Researcher: The target is a DeoR family transcriptional regulator from the Klebsiella/Raoultella group: MLDYAAFPKQRQALICQILQENGRVVCAELASRLNVSEHTIRRDLHELSREGYCKKVYGGAVMTLPEAGGL

The starting design is a 90-residue minibinder: SIINALRRLVEVLKRLKPKAPLRYRTLMRLVIEWIEELLEYIENGESVSEEFLRLAYRVGMRLIRRYMRRLRRRANGGGEEEAEEEEENQ

Where do they meet?

Modeller: The binder's second helix lies against target K9, Q10, Q12 and A13, all helical, and reaches target F7, E51 and Y53. Its third helix adds contacts including target L2, Q17 and Q20. Every structure and effect on binding here comes from computation, not experiment.

Researcher: Round one swaps L27→F in binder helix 2, where leucine rests against target A13. Is that likely to reinforce the interaction?

Modeller: No, likely undermine it. No reliable pose emerges, perhaps because the ring fits poorly among its present neighbours. The starting design remains the parent sequence, the best so far.

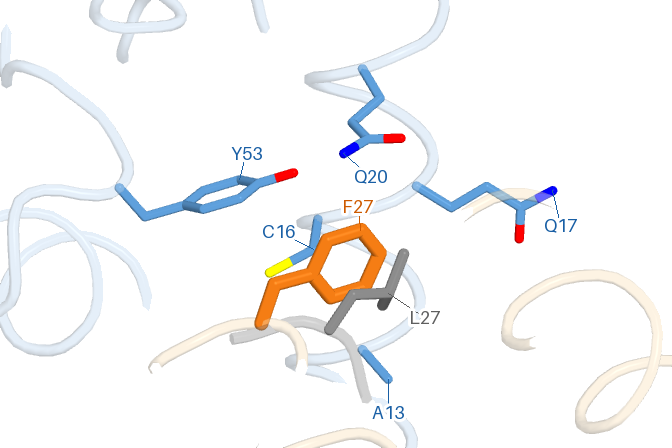
L27→F near target A13, C16 and Y53, with the old side chain gray, the new orange and target residues blue. Here and below, any dashes link polar atoms that lie close in one sampled model; the description keeps to bonds found in a majority of the models.

Researcher: Next come W34→Q and E84→I. The helix 2 tryptophan touches target F7, K9 and Q10; the loop glutamate has no lasting contact. How does this stack up against the parent?

Modeller: Far behind in predicted binding, with no dependable pose. Losing the broad aromatic surface is the likelier cause, though neither swap is isolated.

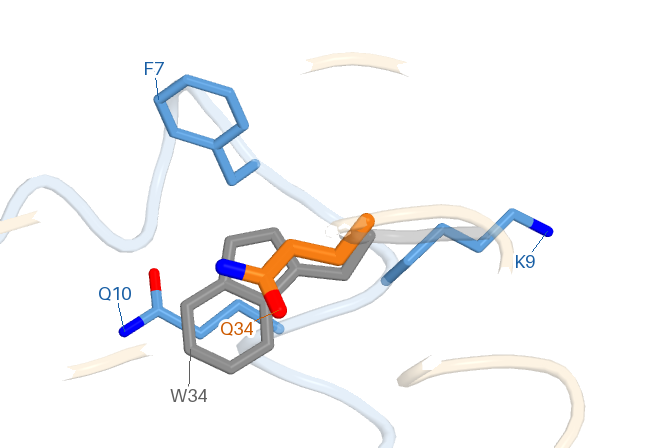
W34→Q laid onto the earlier pose, beside target F7, K9 and Q10.

Researcher: How would you characterise the impact of T26→V with L27→F? These helix 2 residues touch target Y53 and A13, respectively.

Modeller: The modelled bound state is stabilised, and both swaps enter the parent sequence. V26 meets target E51 and Y53, while F27 spans target A13, C16, Q17, Q20 and Y53. Since L27→F alone loses ground, replacing threonine's hydroxyl with a methyl probably helps the neighbouring ring settle.

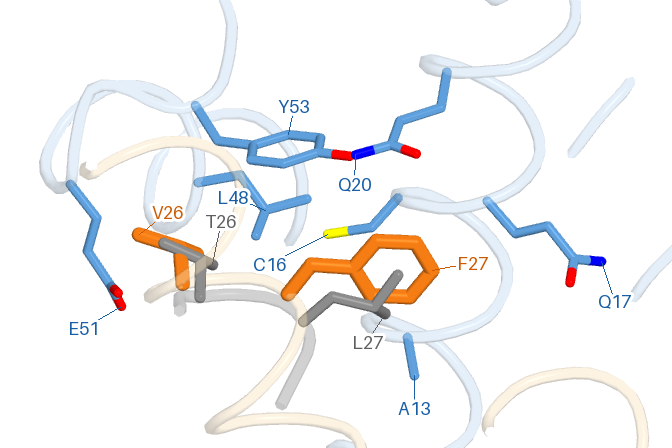
T26→V and L27→F among target A13, C16, Q17, Q20, E51 and Y53.

Researcher: In binder helix 2, R23 now leans on target Y53, and Y24 grazes target Q20 and E67. Would R23→Y with Y24→H make a stronger or weaker candidate?

Modeller: Weaker, the prediction suggests, so neither stays. The pose is uncertain; a rigid ring may substitute poorly for flexible arginine, but histidine could also be responsible.

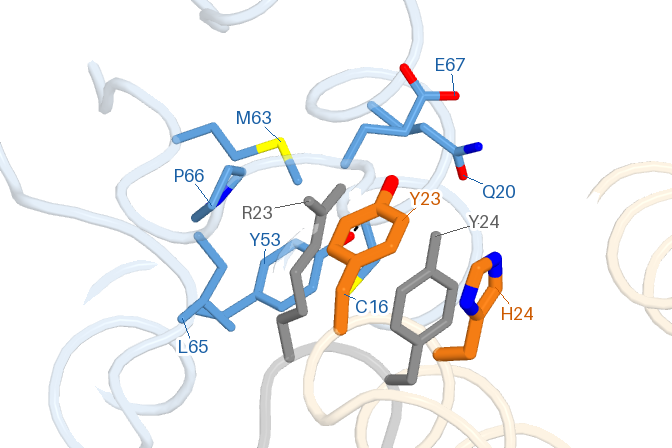
R23→Y and Y24→H near target Q20, Y53, M63 and E67.

Researcher: Binder L38, in helix 2, brushes target L2 and F7, while loop residue S49 has no regular partner. Are L38→E and S49→D likely to reinforce binding?

Modeller: No, likely undermine it, and both are dropped. No clear pose forms. Both add negative charge, which may be unwelcome beside those hydrophobic target residues.

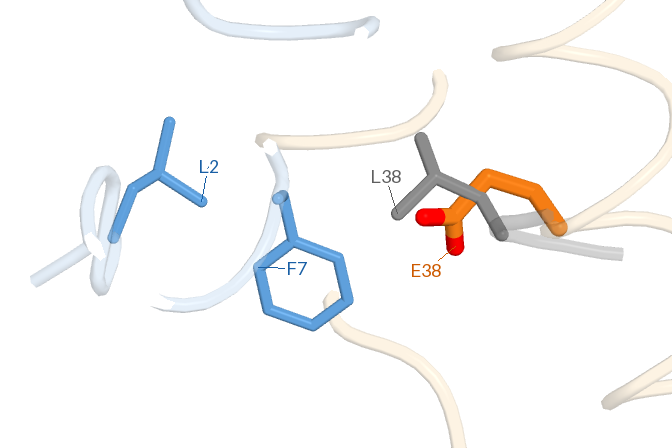
L38→E beside target L2 and F7.

Researcher: E33→Y replaces a helix 2 glutamate that forms a salt bridge with target K9. How does it compare with the parent?

Modeller: It is predicted to fall far behind, without a trustworthy pose. Neutral tyrosine cannot pair with lysine's charge, which probably explains the loss.

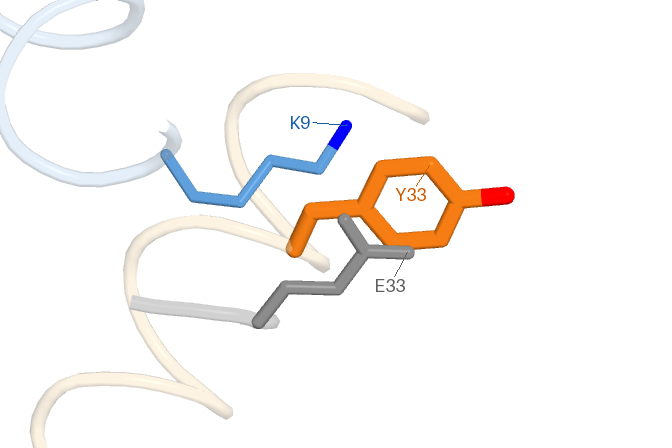
E33→Y beside target K9.

Researcher: Binder R73, in helix 3, makes no consistent target contact. What does R73→L do to the bound state?

Modeller: The computed bound state is essentially unaltered, and the parent keeps arginine. Leucine finds no partner either, so this position seems peripheral.

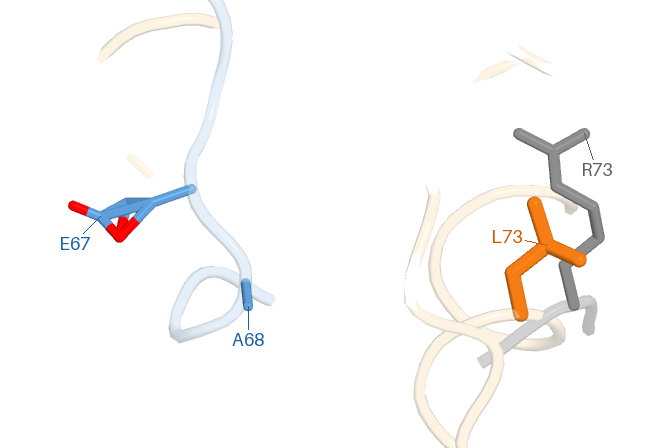
R73→L near target E67 and A68.

Researcher: R29 in binder helix 2 pairs with target E51 and sits near the like charge of target K9. L55 in helix 3 touches target L14. Is a variant with R29→K and L55→I stronger or weaker?

Modeller: Weaker by prediction, with an unresolved pose, so the parent stands. Lysine's shorter reach or isoleucine's branching near the backbone could each spoil the fit.

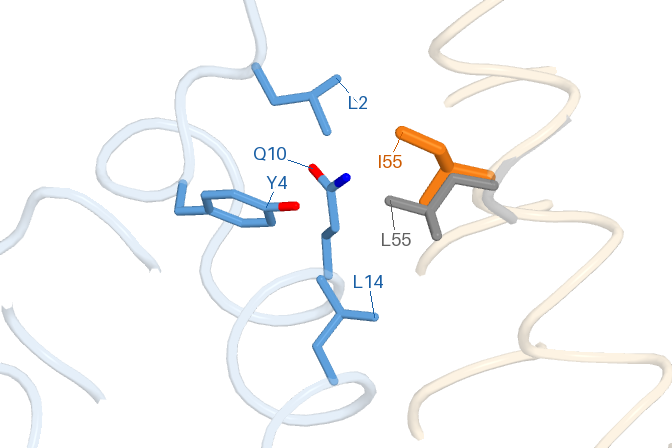
L55→I near target L2, Y4, Q10 and L14.

Researcher: F27→A removes the binder ring covering target A13, C16, Q17, Q20 and Y53. Is the interaction likely to be reinforced?

Modeller: No, likely undermined, so F27 stays. Alanine only skims target C16, Q20 and Y53. Binder L22 gains packing and R23 a backbone hydrogen bond, apparently too little to replace the ring.

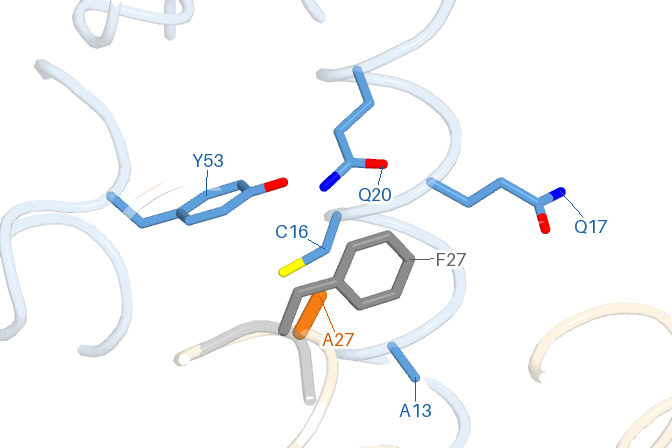
F27→A facing target A13, C16, Q17, Q20 and Y53.

Researcher: Binder R23 contacts target Y53, and W34 now lies across target K9, Q10, A13 and L14. Where do R23→L and W34→D leave the design against the parent?

Modeller: Far behind in modelled binding, with no convincing pose. Both rounds replacing W34 with a smaller polar residue fare badly, suggesting its packing matters, though each includes another swap.

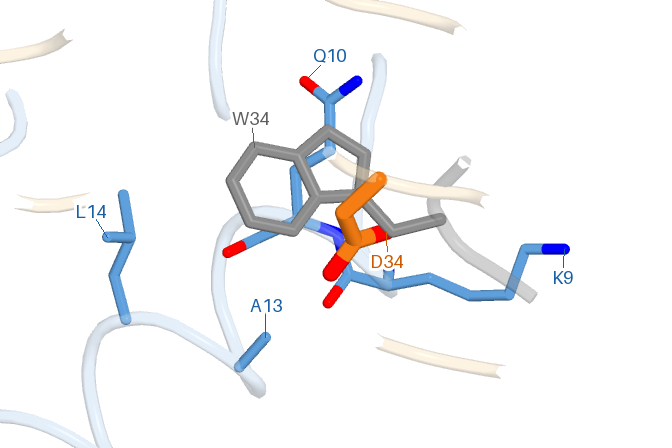
W34→D beside target K9, Q10, A13 and L14.

Researcher: Binder L30 sits mid-helix 2, against target Q12 and A13. How does L30→F affect the bound state?

Modeller: It is predicted to be destabilised, so leucine stays. The placement is uncertain, but a ring may be too bulky this close to the target helix.

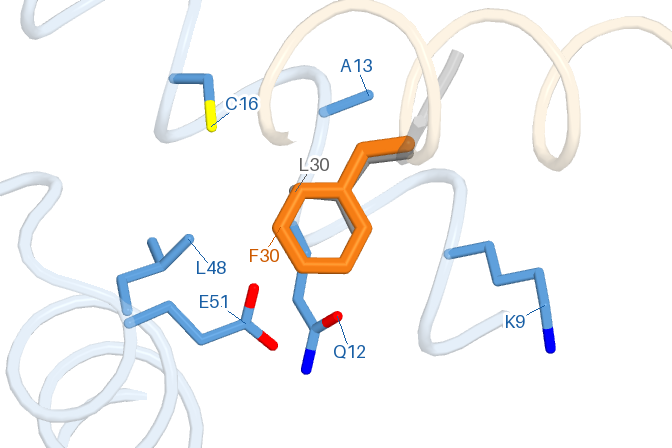
L30→F near target Q12, A13, C16 and L48.

Researcher: F52, in binder helix 3, touches target L2, Y4 and Q10. Would F52→Y be a stronger or weaker candidate?

Modeller: Neither; it is predicted to be about equivalent and is not kept. Tyrosine contacts target L2 and F7 and hydrogen-bonds to target Q10. That bond may merely repay the cost of taking its hydroxyl out of water.

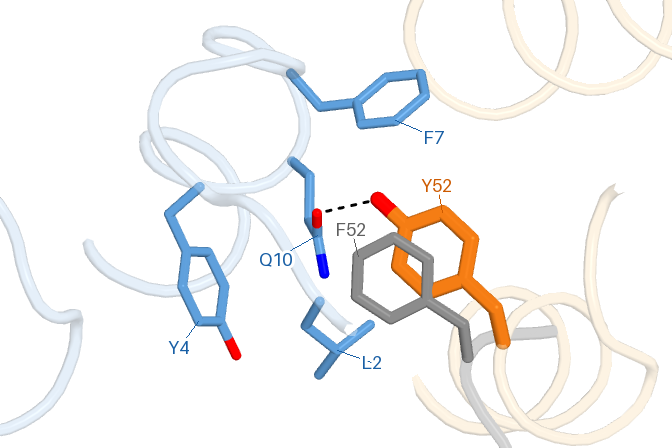
F52→Y among target L2, Y4, F7 and Q10.

Researcher: Binder R58, also in helix 3, has no persistent target contact. Is R58→E likely to reinforce the interaction?

Modeller: Yes, likely reinforced, and it joins the parent sequence. Glutamate has no partner either, though binder R23 regains packing against target M63. The contacts don't explain why this charge reversal helps.

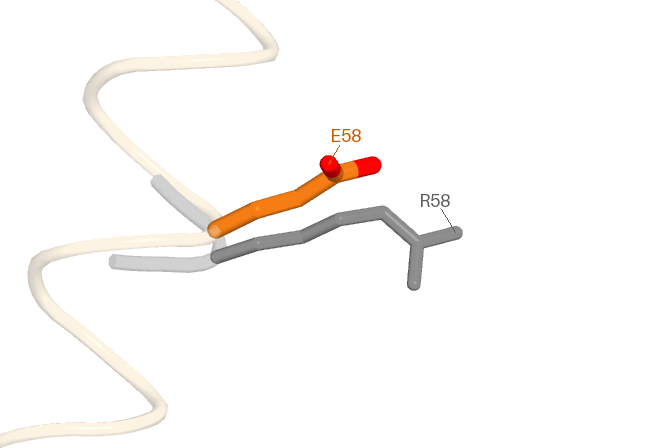
R58→E, with no target residue close enough to draw.

Researcher: Neither binder I35, in helix 2, nor E88, in the tail, steadily touches the target. How does I35→A with E88→T stack up?

Modeller: Ahead of the parent in predicted binding, so both carry forward. Neither gains a contact, and binder R66 loses a salt bridge with target E67. The cause is unclear, and neither swap can take sole credit.

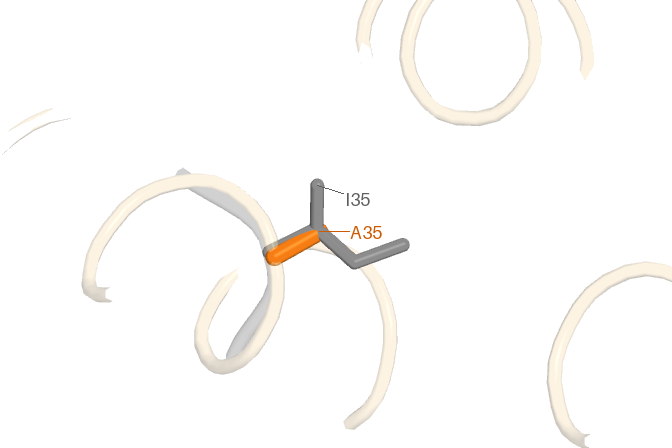
I35→A, with no target residue near enough to show.

Researcher: Binder F27 still covers target A13, C16, Q17, Q20 and Y53. How would you characterise F27→K?

Modeller: The modelled bound state is greatly destabilised, and F27 remains. No credible pose appears. Lysine presumably sacrifices aromatic packing while bringing charge onto an uncharged patch.

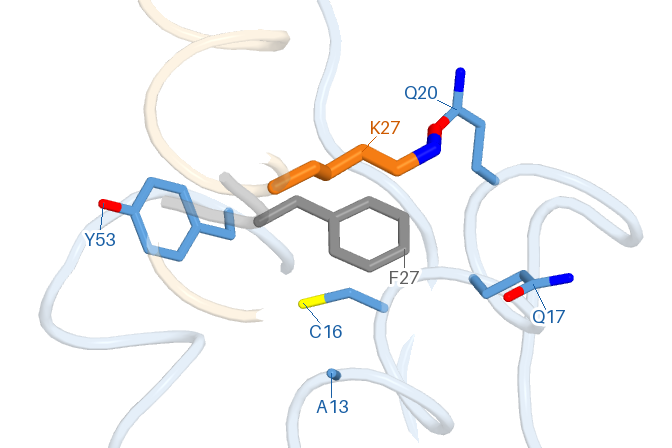
F27→K facing target A13, C16, Q17, Q20 and Y53.

Researcher: Binder F52 now rests against target L2, F7 and Q10. Would F52→S make a stronger or weaker candidate?

Modeller: Stronger, according to the prediction, and it is kept. Serine only grazes target L2, so direct contacts don't explain the gain. A small side chain might let the helices seat more comfortably than either ring does.

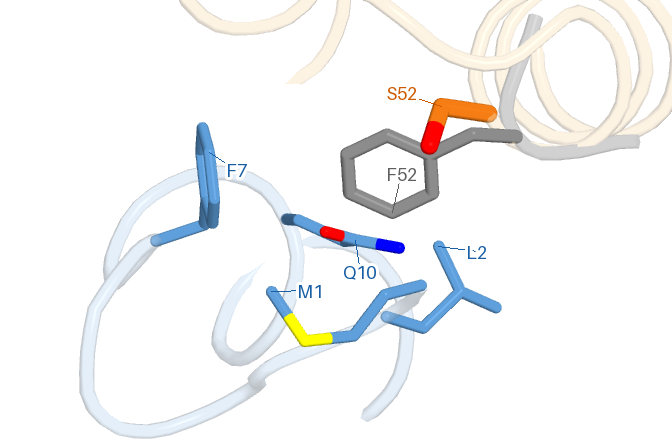
F52→S near target M1, L2, F7 and Q10.

Researcher: Which design comes out best overall?

Modeller: The one carrying T26→V, L27→F, I35→A, F52→S, R58→E and E88→T, predicted to bind far better than the start, with a confidently modelled interface: SIINALRRLVEVLKRLKPKAPLRYRVFMRLVIEWAEELLEYIENGESVSEESLRLAYEVGMRLIRRYMRRLRRRANGGGEEEAEEEETNQ

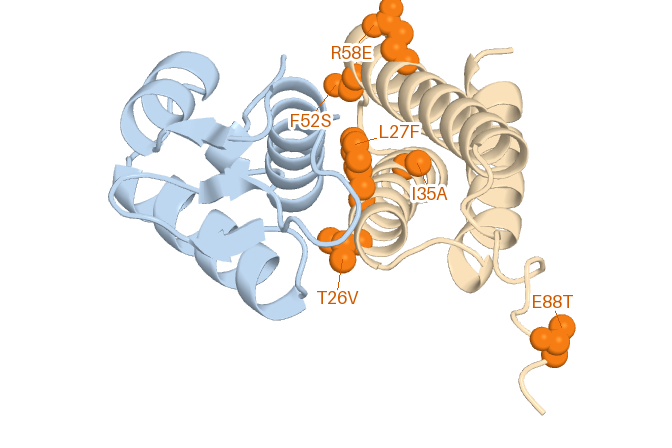
The final complex, with the target pale blue, the binder pale orange and side chains changed from the start as orange spheres.

Researcher: What does this target want from a binder?

Modeller: The predictions favor a hydrophobic face on binder helix 2. It has F27, accompanied by V26, on the patch between target A13 and Y53, a moderately sized L30 against target Q12 and A13, and probably a broad ring like W34 over target K9 and Q10.

Complementary charges border that face: binder E33 pairs with target K9, R29 with target E51, and R23 with target E67, although only E33 is tested alone. Binder Y41 covers target F7, while V59 and R66 meet target Q17 and Q20, all untested.

At binder position 52, serine is favored over either ring tried. The predictions argue against alanine or lysine at 27, phenylalanine at 30, tyrosine at 33 and, less certainly, smaller polar residues at 34.